# Designing a minibinder against a Halomonas DUF2383 domain-containing protein

Target sequence: MIDIKTLTLLPQNELLQASTLELKTWRRYRQLALRFLPYDAELSNRMTELGVACERRLEALRWAADNLGLGACVDLPALQDEPARAHPERFFVVDGATADQLLQEAMAAAMEAHRIARQLQAVNGTPELERPLLEYARQKQLECHILMESQTDQQKRA

Starting binder sequence: SFEELFKRLIKLAVKFLKKFRDFKKEENYFEEDGDDFDAEEVVEEFLEYIKRLLKDLKREVPEYLDDYEFDFDQ

Backbone model:
């Protein structure tokens, strides 16, 4: 009988967890890039850049999986969305309060993602994943910093 | 001026199309569950935004901007 924690420590599960988290984060930034466009083109471009970084991290995780012969384990199928949340009345951002709210939500998600990345790094038992997970966690920390700067810049506008 | 505002609207539309391509990539990875905007809703809302900007522009420009340029209600 394999313990749930033991299954979580398997390299395929670590890679799948990181890739799944990153794909959801990519979706968030891709949507924010559009949603911010009428309000603040510079903020929109920053979200685009964060999305490109997500794509690069997904590829890096794929390469790490391929090096272990686990490439099929990180070919992500279509993902179910998180539990339903209220559908916003408007897709595009039209005011600073909405921009602040969306950035705060993105920051909270990025901080949680960084926490998870650090946990995977700390509990990893697969030597070949040590550097990929370290780099992944480092990049998620940088992502949090970028979002903090973006929120500060947005608040100065408001 | 009218020309400057119109140029800004064109630039906005071009930027929208570039970023909308990235938005459509989502359809390959996520099942549609009905709790977020789909591609058609995003386009409709963008067109509504553009129509509002054009109506504001018409308010500040001579009456020869006729209604068929703004007939995106269809």
């Amino acid at each position: 009988m394999i313990d749930i924690k033991t299954l979580t420590l398997l390299p395929q599960n670590e890679l799948l967890q990181a890739s799944t988290l990153e794909l959801k984060t990519w979706r968030r930034y891709r949507q924010l890039a559009l949603r911010f466009l009428p309000y603040d083109a510079e903020l929109s471009n920053r979200m685009t850049e964060l999305g490109v970084a997500c794509e690069r991290r997904l590829e890096a995780l794929r390469w790490a999986a391929d090096n272990l012969g686990l490439g099929a384990c990180v070919d992500l199928p279509a993902l179910q969305d998180e539990p339903a949340r209220a559908h916003p009345e408007r897709f595009f951002v039209v005011d600073g309060a909405t921009a602040d709210q969306l950035l705060q939500e993105a920051m909270a998600a990025a901080m949680e993602a960084h926490r998870i990345a650090r946990q995977l790094q700390a509990v990893n038992g697969t030597p070949e994943l040590e550097r990929p997970l370290l780099e992944y966690a480092r990049q998620k920390q940088l992502e949090c910093h970028i979002l903090m700067e973006s929120q500060t810049d947005q608040q100065k506008r408001a | 001026s009218f020309e400057e505002l119109f140029k800004r609207l064109i630039k906005l539309a071009v930027k929208f199309l570039k970023k909308f391509r990235d938005f459509k990539k989502e359809e390959n990875y996520f099942e549609e569950d009905g709790d977020d905007f789909d591609a058609e809703e995003v386009v409709e809302e963008f067109l509504e935004y553009i129509k509002r900007l054009l109506k504001d522009l018409k308010r500040e420009v001579p009456e020869y901007l006729d209604d068929y340029e703004f007939d995106f209600d269809q």

Every structure and binding outcome here comes from computational prediction; none has been measured.

## The binder's first helix and loop

Problem: What follows from K25R in the binder's first helix together with D36P in its loop?

Solution: Predicted binding stays about level, and the starting design remains the parent. K25 only grazes target W26, and arginine finds no steady partner. Proline gives up a salt bridge to target R85, but removes a like charge near target D81 and makes a backbone hydrogen bond to target H87. These effects may cancel.

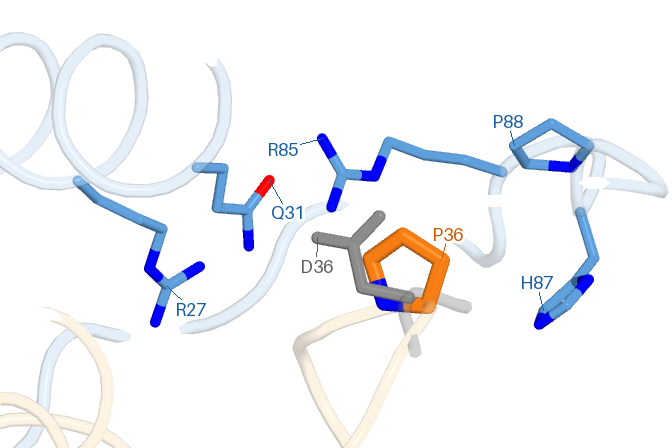
D36P near target R27, Q31, R85, H87 and P88, with the old side chain gray, the new one orange and target residues blue. Only one of the repeated predictions is pictured each time, with dashes for its possible hydrogen bonds; the text follows the consensus of the predictions, so the two can differ.

Problem: How does the binder fare with K15R in the first helix and K51A and L53Q in the second?

Solution: This variant is predicted to improve binding and becomes the parent. Arginine lies against target L37, as lysine did, while positions 51 and 53 stay clear of the target. Binder E26 and F30 gain contact with target W26, though K19 and Y29 each lose a hydrogen bond. No single change can take the credit.

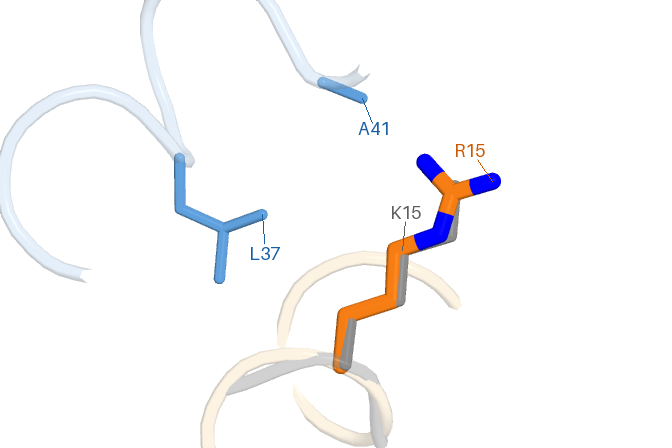
K15R beside target L37 and A41.

Problem: What if F23I is combined with the loop changes D33K and F37K?

Solution: Binding is predicted to suffer, and the variant is dropped. In the parent, F23 rests against target R30 and L34, F37 meets target F91, and D33 has no steady partner. The variant cannot be placed reliably, but losing two aromatic rings from a hydrophobic patch is a plausible cause.

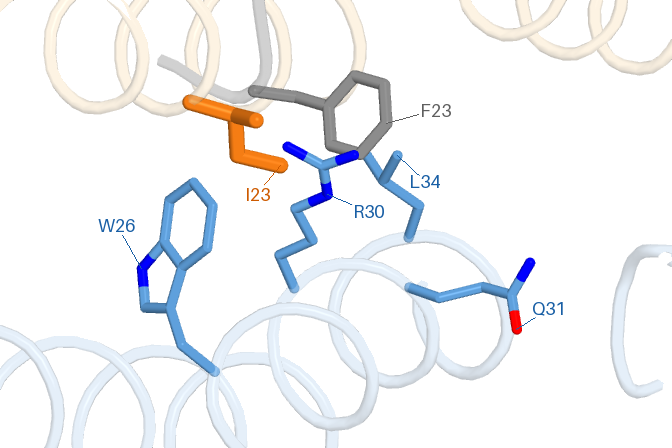
F23I among target W26, R30, Q31 and L34.

Problem: Where do D22K, F23L and F30R, all in the first helix, take the design?

Solution: They are predicted to impair binding severely, so the parent stays. D22 and F23 make backbone hydrogen bonds to target R30, and F30 nestles among target L23, W26, R27 and L79. The new arrangement is uncertain, but adding positive charges near two target arginines while removing two rings could be costly.

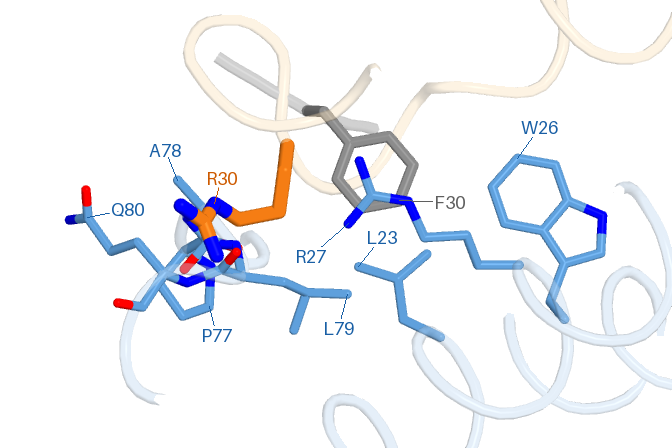
F30R, with the variant overlaid on the parent's pose, near target L23, W26, R27 and L79.

## Around target F91, F92 and R30

Problem: What happens with D35S in the loop and E45Y and Y49S in the second helix?

Solution: A large loss of binding is predicted, and the changes are discarded. Binder E45 lies along target R90, F91 and F92 and hydrogen-bonds to the backbone of both phenylalanines. Y49 covers target P38, while D35 has no steady contact. No trustworthy complex emerges; tyrosine may be unable to replace the carboxylate's bonds, and serine offers little surface.

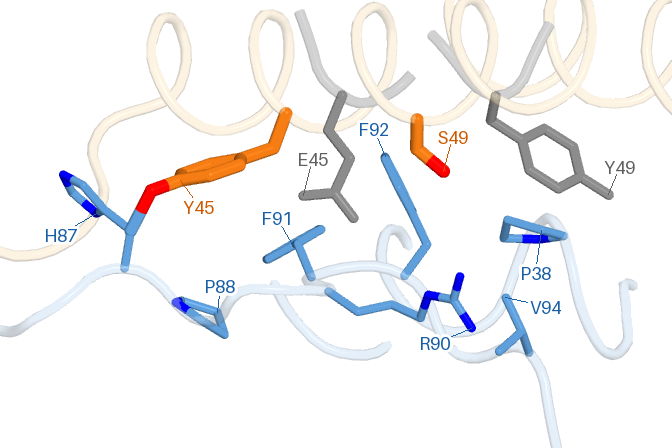
E45Y and Y49S near target P38, R90, F91, F92 and V94.

Problem: Is the answer different for E45D, accompanied by Y29E and D36E?

Solution: These changes are also predicted to impair binding, though less steeply, and are not kept. D45 still touches target F91 and F92 but loses the backbone hydrogen bonds, perhaps because it is one carbon shorter. E29 gives up tyrosine's contacts with target L23 and W26, and E36 has no steady partner. The binder also shifts, which blurs the blame.

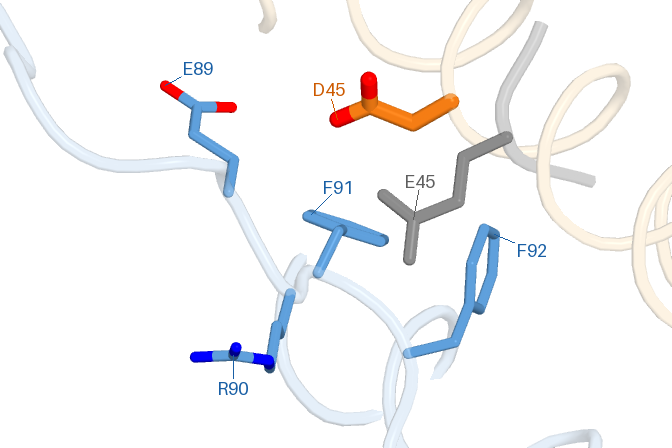
E45D beside target E89, R90, F91 and F92.

Problem: How do the aliphatic changes D22L, F23L and F30I perform?

Solution: The prediction is weaker binding, so the parent stands. L23 in the binder still reaches target R30 and L34, but both it and L22 lack the earlier backbone hydrogen bonds to R30. I30 merely brushes target P77, whereas phenylalanine met L23, W26, R27 and L79. Hydrophobicity alone seems insufficient here.

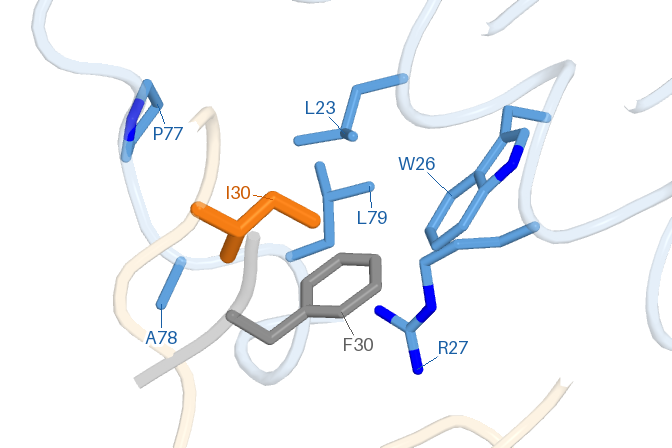
F30I near target L23, W26, R27, P77 and L79.

Problem: What do F20L and E26L in the first helix do alongside F46Y in the second?

Solution: Together they are predicted to impair binding greatly, and the variant is set aside. In the parent, F20 touches target L34, F46 meets target F92, and E26 lies against target W26 while forming a salt bridge to R30. The variant's position is unresolved. Leucine cannot make that bridge, and tyrosine's hydroxyl may fit poorly, but the effects cannot be separated.

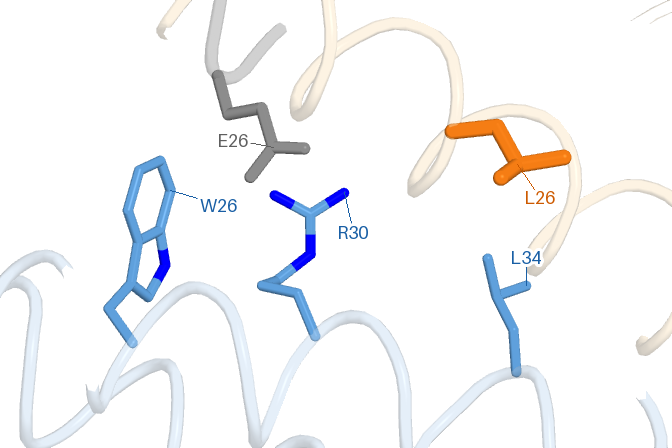
E26L near target W26, R30 and L34, with the variant superimposed on the parent's pose.

## Around target L37 and P38

Problem: What comes of K19I, Y29E and F30Y in the first helix?

Solution: Predicted binding declines, and the parent is retained. K19 runs its carbon chain past target A33, L34 and L37 and hydrogen-bonds to N45 and T48. Isoleucine keeps only the two leucine contacts. Binder E29 again has no steady partner, and Y30 meets target E55 and L58 as the binder shifts. The lost hydrogen bonds may contribute.

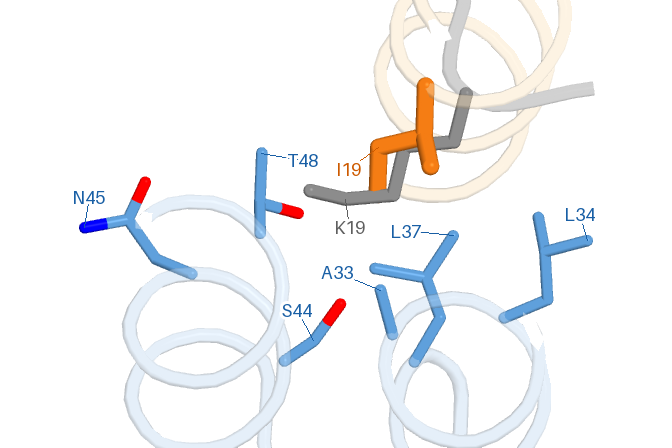
K19I among target A33, L34, L37, S44, N45 and T48.

Problem: What does Y49V do on its own in the second helix?

Solution: It is predicted to leave binding essentially unchanged and is not adopted. Valine keeps the contact with target P38 and adds one with F92. A smaller hydrophobic side chain apparently suffices in this parent.

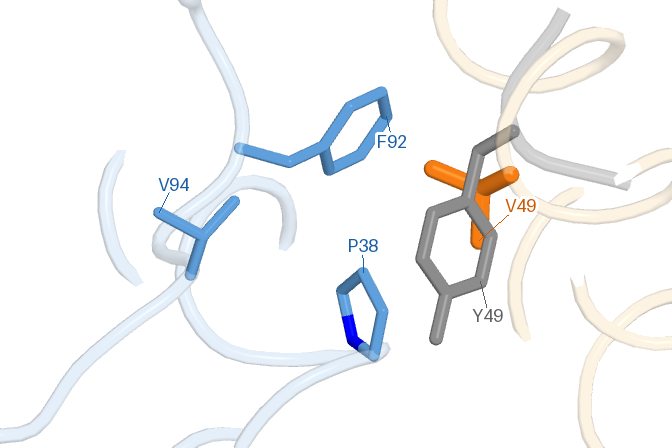
Y49V beside target P38, F92 and V94.

Problem: How does L12D in the first helix fare when paired with E32S in the loop?

Solution: The pair is predicted to impair binding and goes no further. Binder L12 sits against target L37, whereas E32 has no steady partner. The variant has no dependable placement, but a carboxylate against a hydrophobic leucine is the likelier problem.

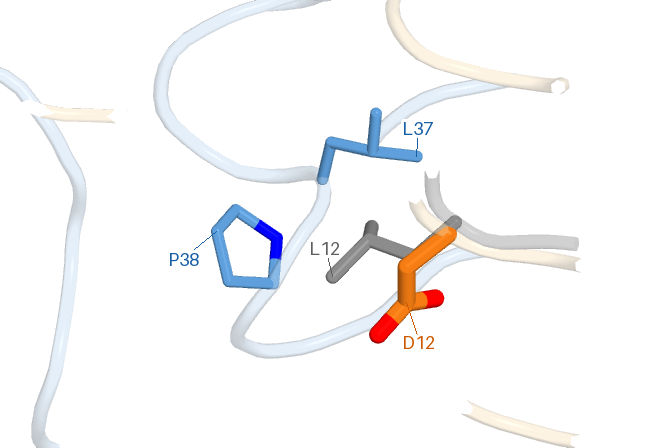
L12D near target L37 and P38.

## Around target R27, R30 and L34

Problem: What is the effect of F23Y in the first helix with E32D in the loop?

Solution: The two are predicted to improve binding, giving a new parent. Y23 keeps phenylalanine's contacts with target R30 and L34 and adds another hydrogen bond to R30. D32, unlike the longer glutamate, settles against target W26 and R27 and forms a salt bridge with R27. Binder Y29 trades target L23 and W26 for a hydrogen bond to E59. Either change, or both, could supply the gain.

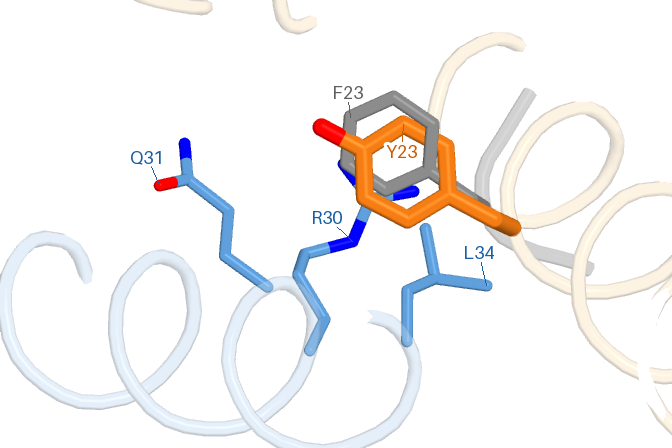
F23Y beside target R30, Q31 and L34.

Problem: What about E27D in the first helix and V42M in the second?

Solution: Binding is predicted to weaken, so neither is carried forward. D27 gains a salt bridge to target R30, which glutamate only grazed. However, M42 touches just target F91, where valine met both F91 and F92. A poorer fit against these rings may outweigh the new bridge.

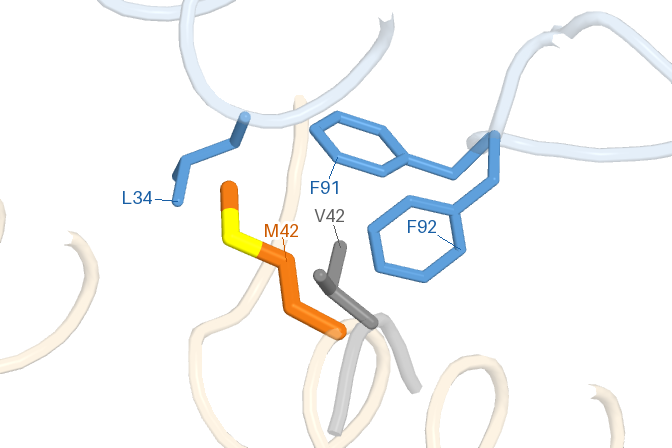
V42M near target L34, F91 and F92.

Problem: What does F20L do alone, in the first helix of this parent?

Solution: It is predicted to improve binding substantially and gives the next parent. Leucine makes less contact with target L34 than phenylalanine did, while binder F37 now reaches L34 and Y23 meets target Q31. The smaller side chain may let its neighbours settle, although other contacts are lost and the size of the gain is not obvious from the structure. The earlier setback involving F20L may therefore reflect its companions or its different parent.

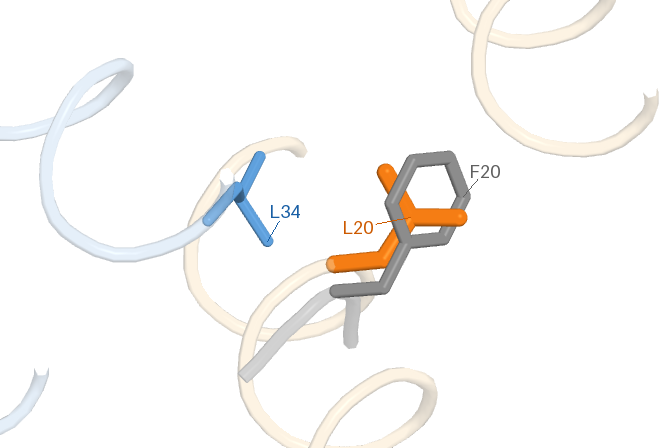
F20L beside target L34.

## The edges of the interface

Problem: How does Y49V fare now, joined by R15M in the first helix?

Solution: This variant is predicted to impair binding and is left behind. M15 touches target L37 and A41, where arginine met L37. V49 keeps target P38 but exchanges V94 for F92. Since Y49V alone was neutral earlier, suspicion falls on the lost charge at 15, though the parent has changed and the contacts do not settle it.

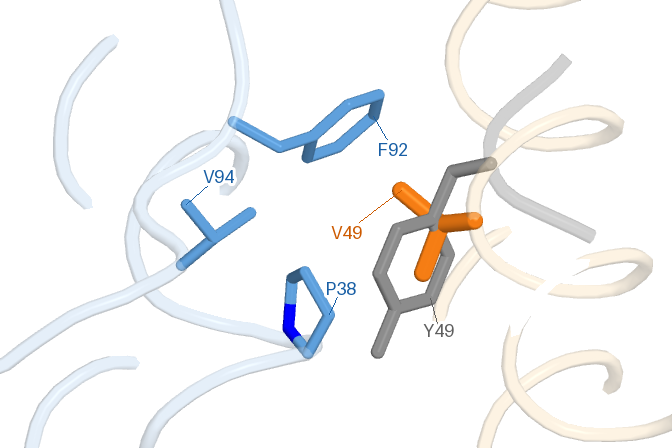
Y49V near target P38, F92 and V94.

Problem: What happens when the loop change D36P is made by itself?

Solution: Predicted binding falls sharply, and the parent stays. Aspartate only skims target Q31 and R85, and proline lies against target R27, so contacts explain little. Proline restricts the backbone and may distort this parent's loop, although it was tolerated alongside K25R in the starting design.

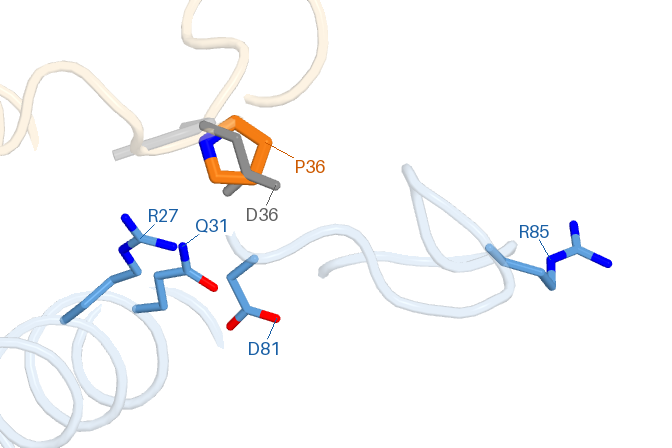
D36P near target R27, Q31, D81 and R85.

Problem: What results from K19M in the first helix with L54A in the second?

Solution: They are predicted to impair binding markedly and are not kept. Methionine touches target A33, L34 and L37 but, like isoleucine, loses lysine's hydrogen bonds to N45 and T48. Position 54 has no steady target contact, though alanine could loosen the binder's own core. Both changes may matter.

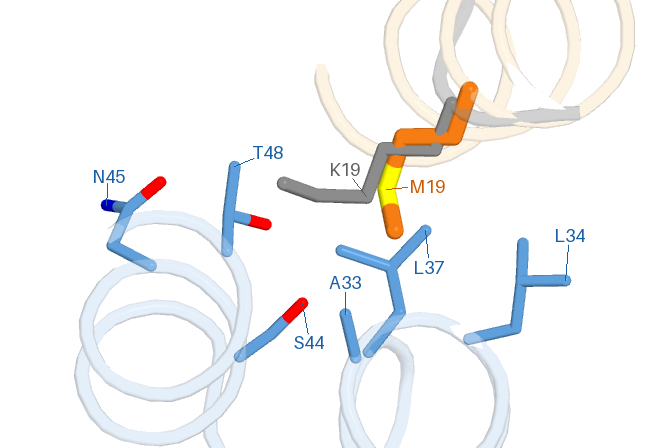
K19M among target A33, L34, L37, S44, N45 and T48.

## What this target wants

The best design carries K15R, F20L, F23Y, E32D, K51A and L53Q. It is predicted to bind far better than the starting design, with a confidently modelled interface.

Final binder sequence: SFEELFKRLIKLAVRFLKKLRDYKKEENYFEDDGDDFDAEEVVEEFLEYIARQLKDLKREVPEYLDDYEFDFDQ

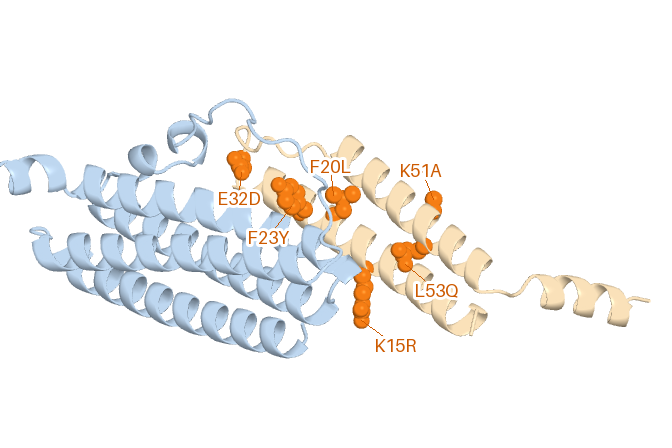
The whole final complex, with the target pale blue, the binder pale orange and side chains that differ from the start as orange spheres.

The predictions favor hydrophobic cover for target L34, L37, P38, F91 and F92, supplied by binder L12, F16, F37, V42, F46 and Y49. Binder position 20 does better with leucine than phenylalanine, and 49 can tolerate valine. Aromatic rings are favored at 23, against target R30 and L34, and at 30, against target W26.

Around this patch, the predictions favor polar groups with the right reach: binder K19 for target N45 and T48, E45 for the backbone of target F91, and the acids E26 and D32 for target R30 and R27. Tyrosine's hydroxyl at 23 and arginine at 15 also belong to variants with improved predicted binding.

They argue against proline at 36 in the final loop. More tentatively, since these changes came in groups, they argue against charges at 12, 30 or 37, purely hydrophobic side chains at 19 or 26, methionine at 42, and replacing E45.